# Mutating a minibinder against a terminase small subunit

A phenylalanine stands out on one helix of this binding site, the only one there, amid a surface rich in glutamates. The target is the terminase small subunit from Rhodovirinae, or possibly one domain of it. All structures and outcomes here come from predicted complexes and the scoring of their interfaces, with nothing measured.

Target: MDLYNASLGEEEPETIELTHEQYEEAKAHFADIIAKGEAARRLAENDDFKLLIMQGYFVDEPSRMAELLSSGRLNDKVADDCTESIKAVGKFRNYMKNIVEQSNMAQDELKGLEEARDLAIKEAAGE

Starting binder: QSILQRLRIGLPQAKTPEEAIRARRAYVAFLKEELRKARGTSEYIITKALLVTSQYRLRMLIEADRARRAAQ

In silico complex, binder last:
Amino acid sequence: MDLYNASLGEEEPETIELTHEQYEEAKAHFADIIAKGEAARRLAENDDFKLLIMQGYFVDEPSRMAELLSSGRLNDKVADDCTESIKAVGKFRNYMKNIVEQSNMAQDELKGLEEARDLAIKEAAGE
Amino acid sequence: QSILQRLRIGLPQAKTPEEAIRARRAYVAFLKEELRKARGTSEYIITKALLVTSQYRLRMLIEADRARRAAQ
């Protein structure tokens, strides 16, 4: 059978359906992403994290660095270091944002995956 | 690096049913190509799951649009 298909086709047909094992593997992957989002939510509610990171590192430090840069008193090396520090804040802020965004997406995808599977089971039974 | 990082780009925000269907068709096509690239890699199963879900959602959008137009 495979020899005949190899002579006729370029690649195997893509199956749109997941096996039970593939479905469970996908669910586990989404669950890991969701768990990270839950951890981020707990951090966002933590008073120490709010004080030190959400207010301090994400807001107060970039503001202080921008004031230093605007002063005109920094030499080029120190000004470059200051700029890189502001960029580092942005990268960390984006890292946290992406964890939350990917968790929200994973929840939505898992819901859609379950709905798609339920429909496929229903349609197979109605044949 | 991963398909999940690229997912930040692929979720459409559409104003009309026609725009939503067009965007989802494009996203399904993107996922089909990504699935071919992912064959034999650790990304294959998750990419396949995303494609299954996206095709289901495309079908739901098309059926909803057909029902809406039939009621007009």
């Amino acid at each position: 059978m495979d020899l005949y298909n190899a002579s006729l086709g370029e690649e195997e047909p893509e199956t749109i359906e997941l096996t039970h094992e593939q479905y469970e593997e996908a669910k586990a992957h989404f669950a890991d992403i969701i768990a990270k989002g839950e951890a981020a939510r707990r951090l966002a509610e933590n008073d120490d994290f709010k004080l030190l990171i959400m207010q301090g590192y994400f807001v107060d430090e970039p503001s202080r660095m921008a004031e230093l840069l605007s002063s005109g008193r920094l030499n080029d090396k120190v000004a470059d270091d200051c700029t890189e520090s502001i960029k580092a804040v942005g990268k960390f802020r984006n890292y946290m944002k992406n964890i939350v965004e990917q968790s929200n997406m994973a929840q939505d995808e898992l819901k859609g995956l379950e709905e798609a599977r339920d429909l496929a089971i229903k349609e197979a039974a109605g044949e | 690096q991963s398909i999940l990082q690229r997912l930040r780009i692929g979720l459409p925000q559409a104003k009309t049913p026609e725009e939503a269907i067009r965007a989802r068709r494009a996203y399904v096509a993107f996922l089909k190509e990504e699935l071919r690239k992912a064959r034999g890699t650790s990304e294959y199963i998750i990419t396949k799951a995303l494609l299954v879900t996206s095709q289901y959602r495309l079908r739901m959008l098309i059926e909803a649009d057909r029902a809406r137009r039939a009621a007009q």

The phenylalanine is the target's F30. The 72-residue binder lays its third helix across this region and also touches the target with its first. Mutations are always in the binder, and each round is compared with the parent, the best design so far.

## Round 1: T to V at position 53

Q: In the binder's third helix, T53 rests on the target's G112 and hydrogen-bonds to the backbone of L113. What happens with valine?

A: The mutant is superior by the score and becomes the parent. V53 gives up the hydrogen bond and packs against both G112 and L113. A methyl in place of a hydroxyl probably suits this nonpolar patch.

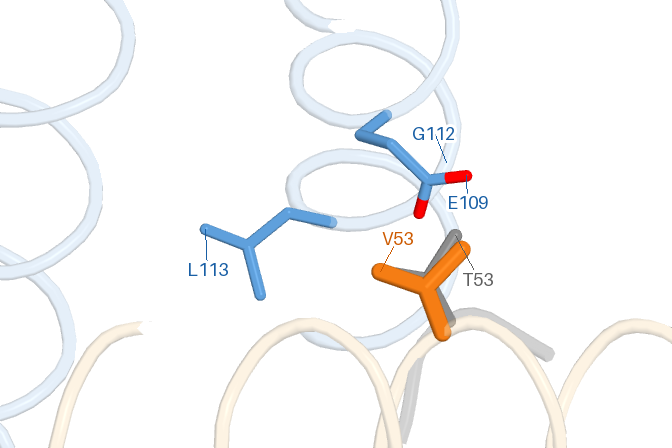
T53V near the target's E109, G112 and L113, with the old side chain gray, the new one orange and target residues blue. Throughout, dashed lines are the polar contacts of just the one model drawn; the text goes by what most predictions agree on, which may be fewer bonds.

## Round 2: A to I at position 49, R to H at position 57

Q: Along the same helix, A49 touches the target's F30, while R57 forms salt bridges with D108 and E109. How do isoleucine and histidine fare?

A: By the score, they are far inferior. The binder shifts, I49 reaches the target's A26, F30 and L113, and H57 finds no steady partner. Crowding at 49, lost charge pairing at 57, or both could be responsible.

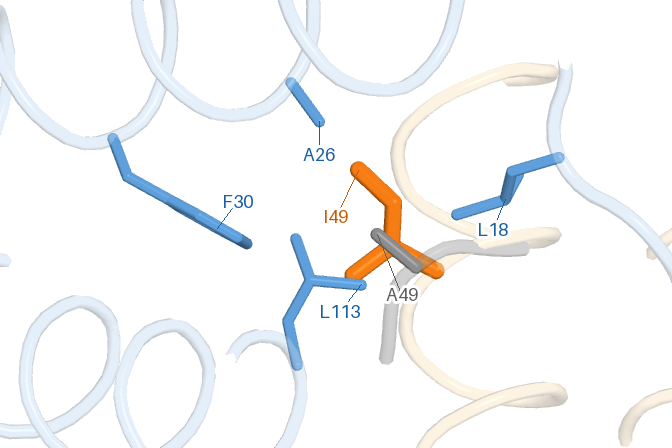
A49I with the target's L18, A26, F30 and L113.

## Round 3: I to T at position 45, K to R at position 48

Q: Early in the third helix, I45 lies against the target's Q22, E25 and A26. K48 touches I16 and L18 and hydrogen-bonds to Q22 and the E17 backbone. What do threonine and arginine change?

A: The score is about level, so the parent stays. T45 lets go of the target's A26. R48 loses the bond to Q22 but keeps the loop contacts, probably because it too is long and positive.

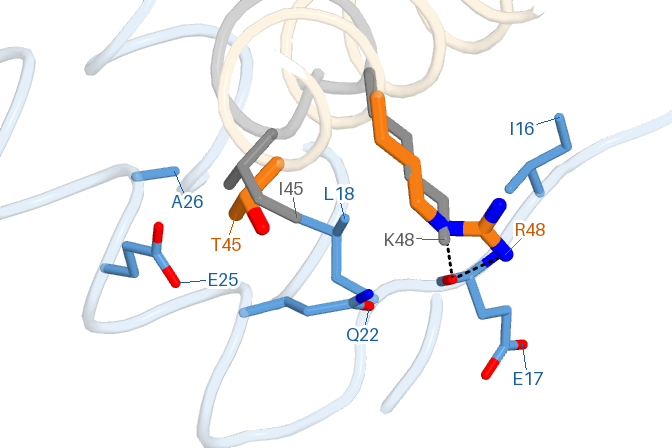
K48R and I45T beside the target's I16, E17, L18, Q22, E25 and A26.

## Round 4: V to E at position 53, R to Y at position 59

Q: The binder's V53 covers the target's G112 and L113, and R59, farther along, pairs with E123. What follows from glutamate and tyrosine?

A: This design is far inferior by the score. The binder moves, and neither new residue holds a steady contact. A carboxylate plausibly fits badly on a nonpolar patch surrounded by acids, though the lost salt bridge to E123 may also count.

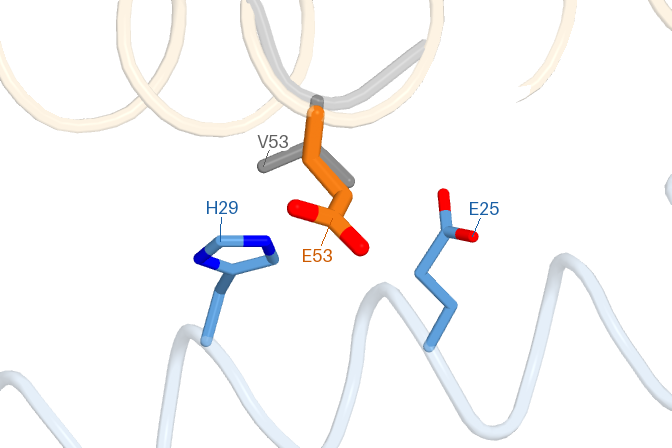
V53E near the target's E25 and H29, with the old binder overlaid on the new pose.

## Round 5: I to P at position 46, V to I at position 53

Q: The binder's I46 leans on the target's F30, and V53 on G112 and L113. Suppose they become proline and isoleucine?

A: The score hardly moves, and the parent is kept. P46 touches the target's H29 instead, while I53 extends its reach to F30 and E109. Proline usually disrupts helices, but may be tolerated this near the start of one. A gain and a loss could also be cancelling.

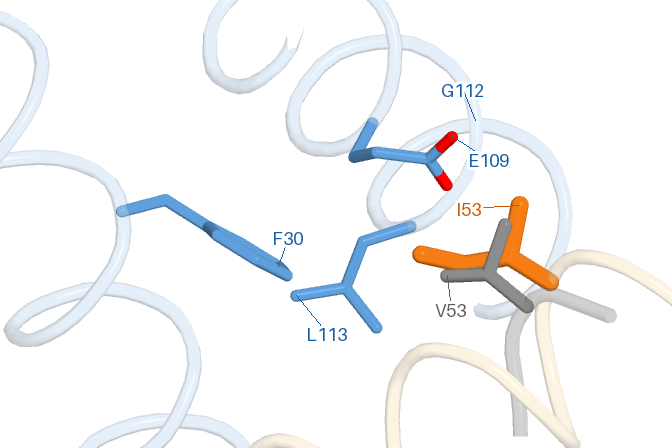
V53I with the target's F30, E109, G112 and L113.

## Round 6: G to A at position 10

Q: G10, in the binder's first helix, has no steady contact with the target. Does alanine make a difference?

A: Hardly any by the score, and it is not kept. A10 makes no contact either. Nearby, the binder's S2, L4 and R8 pick up the target's Q102, A106 and M105, respectively, without evident benefit.

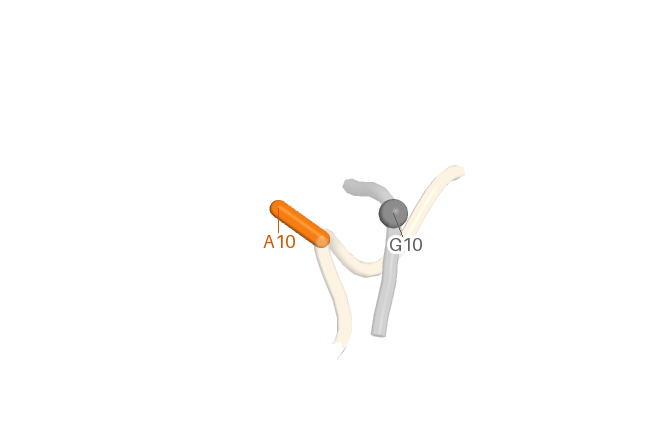
G10A with the old binder overlaid on the new pose and no target residue close enough to draw.

## Round 7: A to E at position 26, K to L at position 48

Q: The binder's own A26, in its second helix, has no steady target contact. K48 grips the target's I16 to L18 loop and Q22. What about glutamate and leucine?

A: They score much like the parent, which stays. The binding position shifts, E26 remains unengaged, and L48 touches only the target's L18. The lysine's hydrogen bonds seem dispensable, though new contacts elsewhere may compensate.

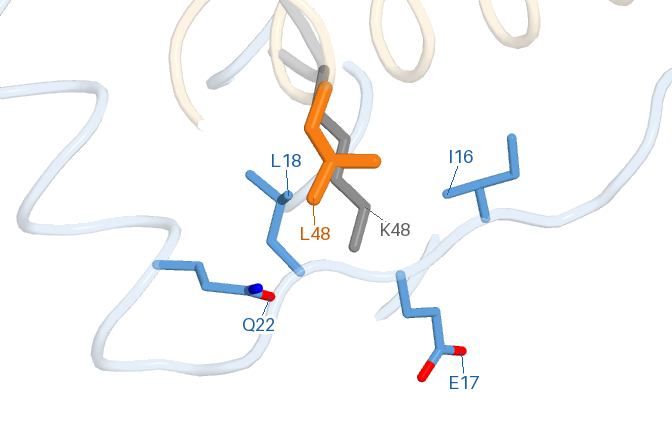
K48L beside the target's I16, E17, L18 and Q22.

## Round 8: K to G at position 48, A to E at position 49

Q: The binder's K48 holds that same target loop, and A49 meets the target's F30. How does a glycine and glutamate pair compare?

A: The score rates it far inferior. The binder is displaced, and G48 only grazes the target's I16. E49 presses on the target's A26, F30 and L113, with its charge close to E109. Repulsion, crowding and a helix loosened by glycine are all possible causes.

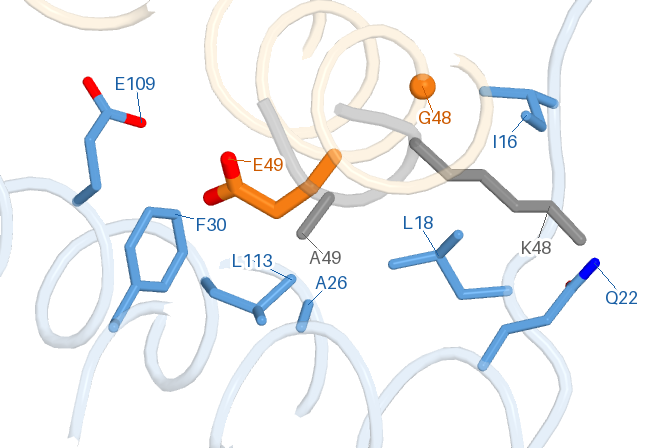
A49E and K48G among the target's I16, L18, Q22, A26, F30, E109 and L113.

## Round 9: A to W at position 49, L to Y at position 50

Q: The binder's A49 and L50 both touch the target's F30, and L50 also meets E109. What happens when both become aromatic?

A: The result is far inferior by the score. In a shifted complex, W49 lies on the target's E25, A26 and H29, while Y50 keeps only F30. Each larger residue tried at 49 has displaced the binder, which suggests limited room, although each came with another mutation.

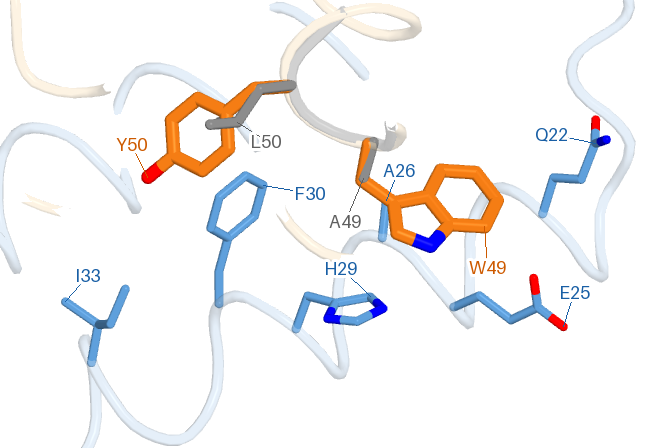
A49W and L50Y near the target's Q22, E25, A26, H29, F30 and I33, with the old binder overlaid on the new pose.

## Round 10: V to A at position 53, R to Y at position 57

Q: The binder's V53 sits on the target's G112 and L113, and R57 pairs with D108 and E109. Where do alanine and tyrosine leave us?

A: With a design inferior by the score. A53 still reaches the patch, along with E109. Y57 trades the salt bridges for packing on G112 and hydrogen bonds to the backbone of D108 and G112. Thinner packing or lost charge pairing could explain the drop.

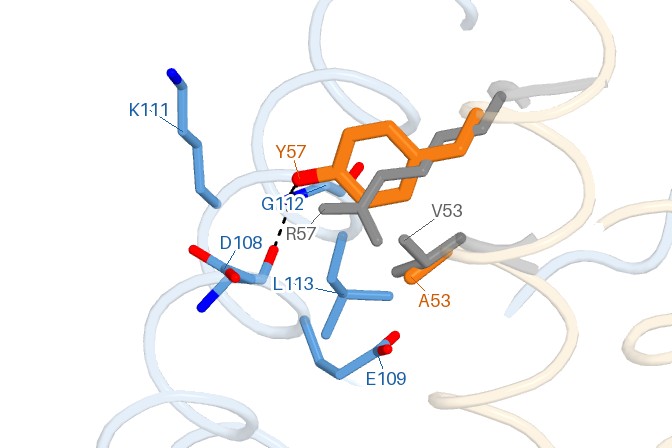
R57Y and V53A with the target's D108, E109, K111, G112 and L113.

## Round 11: I to A at position 9, G to A at position 10

Q: Neither I9 nor G10, in the binder's first helix, steadily touches the target. What if both become alanine?

A: By the score the pair is superior, and it joins V53 in the new parent. Neither alanine contacts the target, but the binder's S2 gains Q102, and L4 swaps I33 for A106. Round 6 showed similar gains without benefit, so contacts do not explain this. Since A10 alone was neutral, position 9 or the combination probably matters, perhaps by settling the helix.

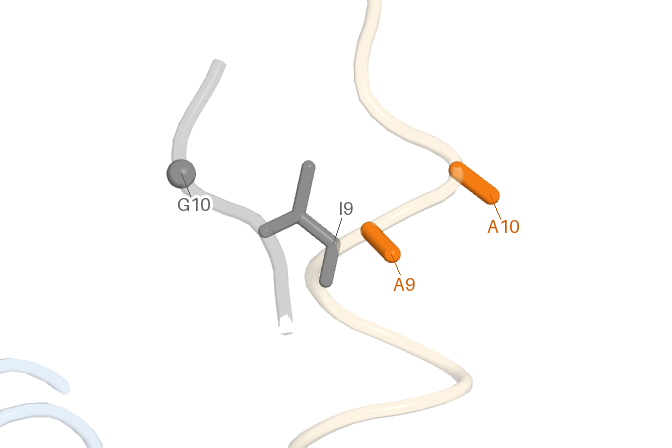
I9A and G10A, with no target residue near enough to draw.

## Round 12: I to M at position 46

Q: The binder's I46 packs against the target's F30. How does flexible methionine compare?

A: The two are about even by the score, and isoleucine stays. M46 keeps F30 and adds H29. With proline also tolerated in round 5, this position appears permissive.

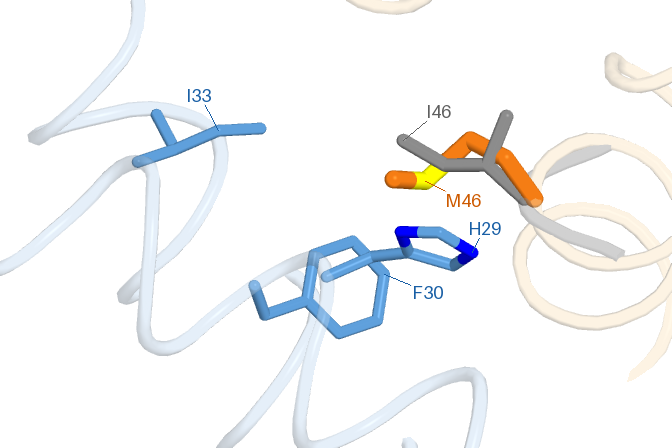
I46M with the target's H29, F30 and I33.

## Round 13: Q to V at position 5, R to F at position 8

Q: In the first helix, Q5 hydrogen-bonds to the target's N98 and E101. R8 lies on M105 and forms salt bridges with D108 and E109. What do valine and phenylalanine do here?

A: They make the design inferior by the score. V5 only brushes the target's N98 and Q102, and F8 rests on Q102 and M105. Nonpolar packing apparently cannot replace the polar interactions, though the cost cannot be assigned to either mutation alone.

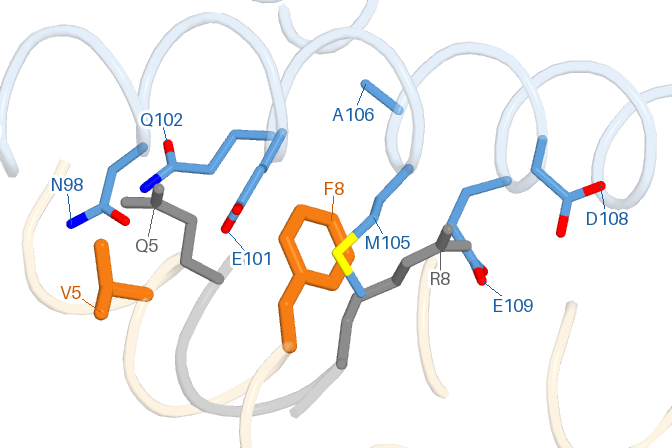
R8F and Q5V facing the target's N98, E101, Q102, M105, A106, D108 and E109.

## Round 14: V to Q at position 53

Q: The binder's V53 still covers the target's G112 and L113. What does glutamine do on its own?

A: The score marks it inferior. Q53 touches the same residues, but the binder's R57 loses its salt bridge to E109. As with threonine, a polar group seems less suited to this patch than a hydrocarbon.

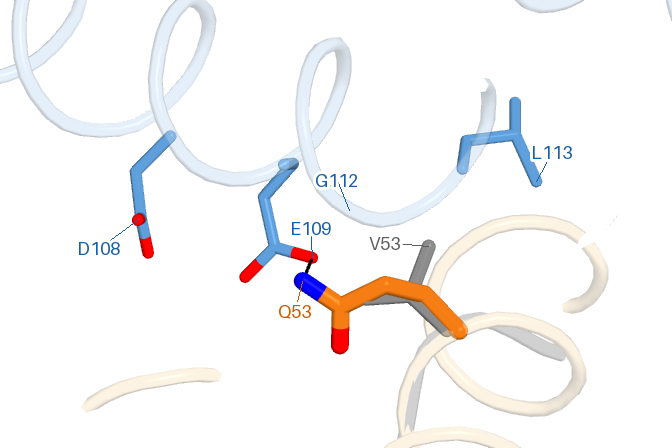
Q in place of V53, beside the target's D108, E109, G112 and L113.

## Round 15: K to R at position 32, R to Y at position 57

Q: K32, in the binder's second helix, hydrogen-bonds to the backbone of the target's E14. R57 pairs with D108 and E109. How do arginine at 32 and tyrosine at 57 fare?

A: The score is essentially unchanged, and the parent stands. R32 keeps the backbone bond, while Y57 packs on the target's G112. The salt bridges at 57 thus look dispensable in this parent. That hints that alanine at 53 was the cost in round 10, though the backgrounds differ.

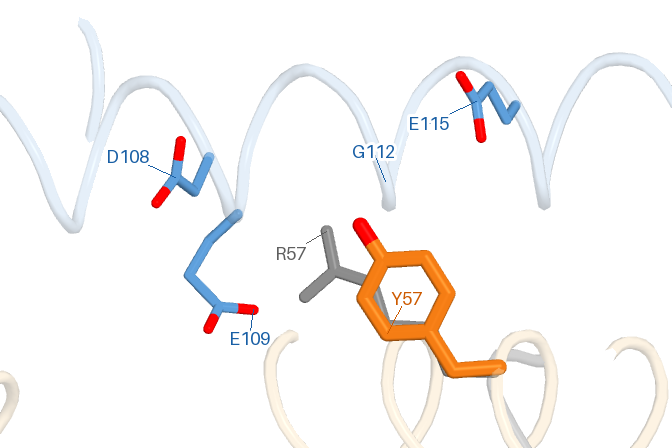
R57Y near the target's D108, E109, G112 and E115.

## Round 16: Q to K at position 5, V to I at position 53

Q: The binder's Q5 bonds to the target's N98 and E101, and V53 meets G112 and L113. What comes of lysine and isoleucine?

A: They roughly tie with the parent by the score and are not kept. K5 retains the bond to the target's N98 and forms a salt bridge with E101, while I53 again reaches F30 and E109. Both preserve their position's character, polar or nonpolar, which probably explains the tie.

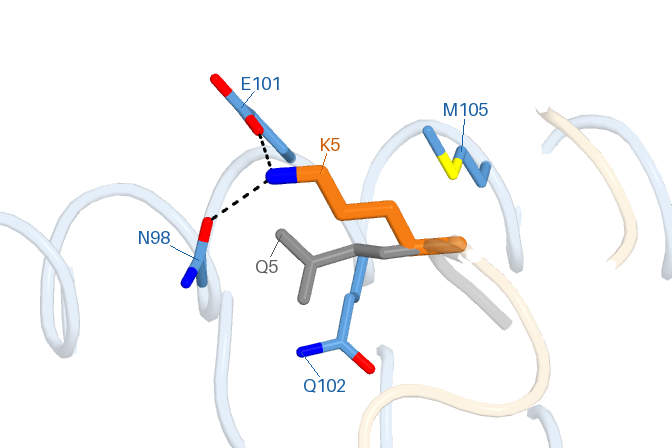
Q5K with the target's N98, E101, Q102 and M105.

## What the target wants

The best design comes from round 11 and carries I to A at position 9, G to A at position 10 and T to V at position 53. It is far superior to the start by the score, and its interface is predicted with confidence.

Final binder: QSILQRLRAALPQAKTPEEAIRARRAYVAFLKEELRKARGTSEYIITKALLVVSQYRLRMLIEADRARRAAQ

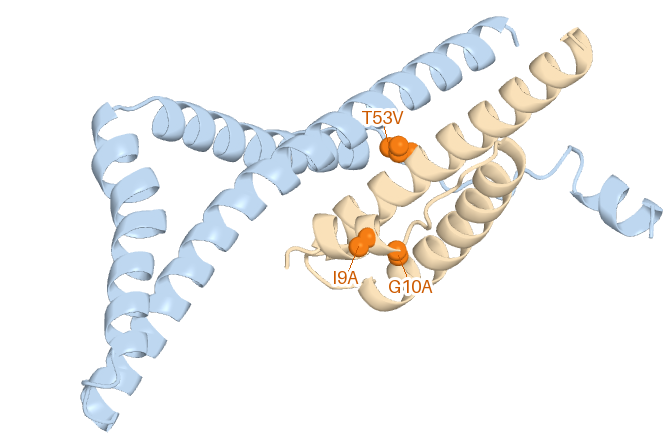
The final complex, target pale blue and binder pale orange, with side chains that differ from the start as orange spheres.

The predictions favor a nonpolar core on the binder's third helix. Position 53 suits valine or isoleucine over the target's G112 and L113. Against the target's F30, they favor a small alanine at 49 beside leucine at 50, with more freedom at 46.

Around that core, they favor polar and positive side chains facing the target's acids: glutamine or lysine at 5 near N98 and E101, and arginine at 8 near D108 and E109. The binder's R59 pairs with the target's E123, though its value was never isolated. Position 57 can take arginine or tyrosine, and 48 accepts lysine, arginine or leucine along the target's loop. Away from the interface, alanines at 9 and 10 are favored together.

The modelled results argue against polar or acidic residues at 53 and, less certainly because the mutations came in pairs, against bulk or negative charge at 49 and against making both 5 and 8 nonpolar.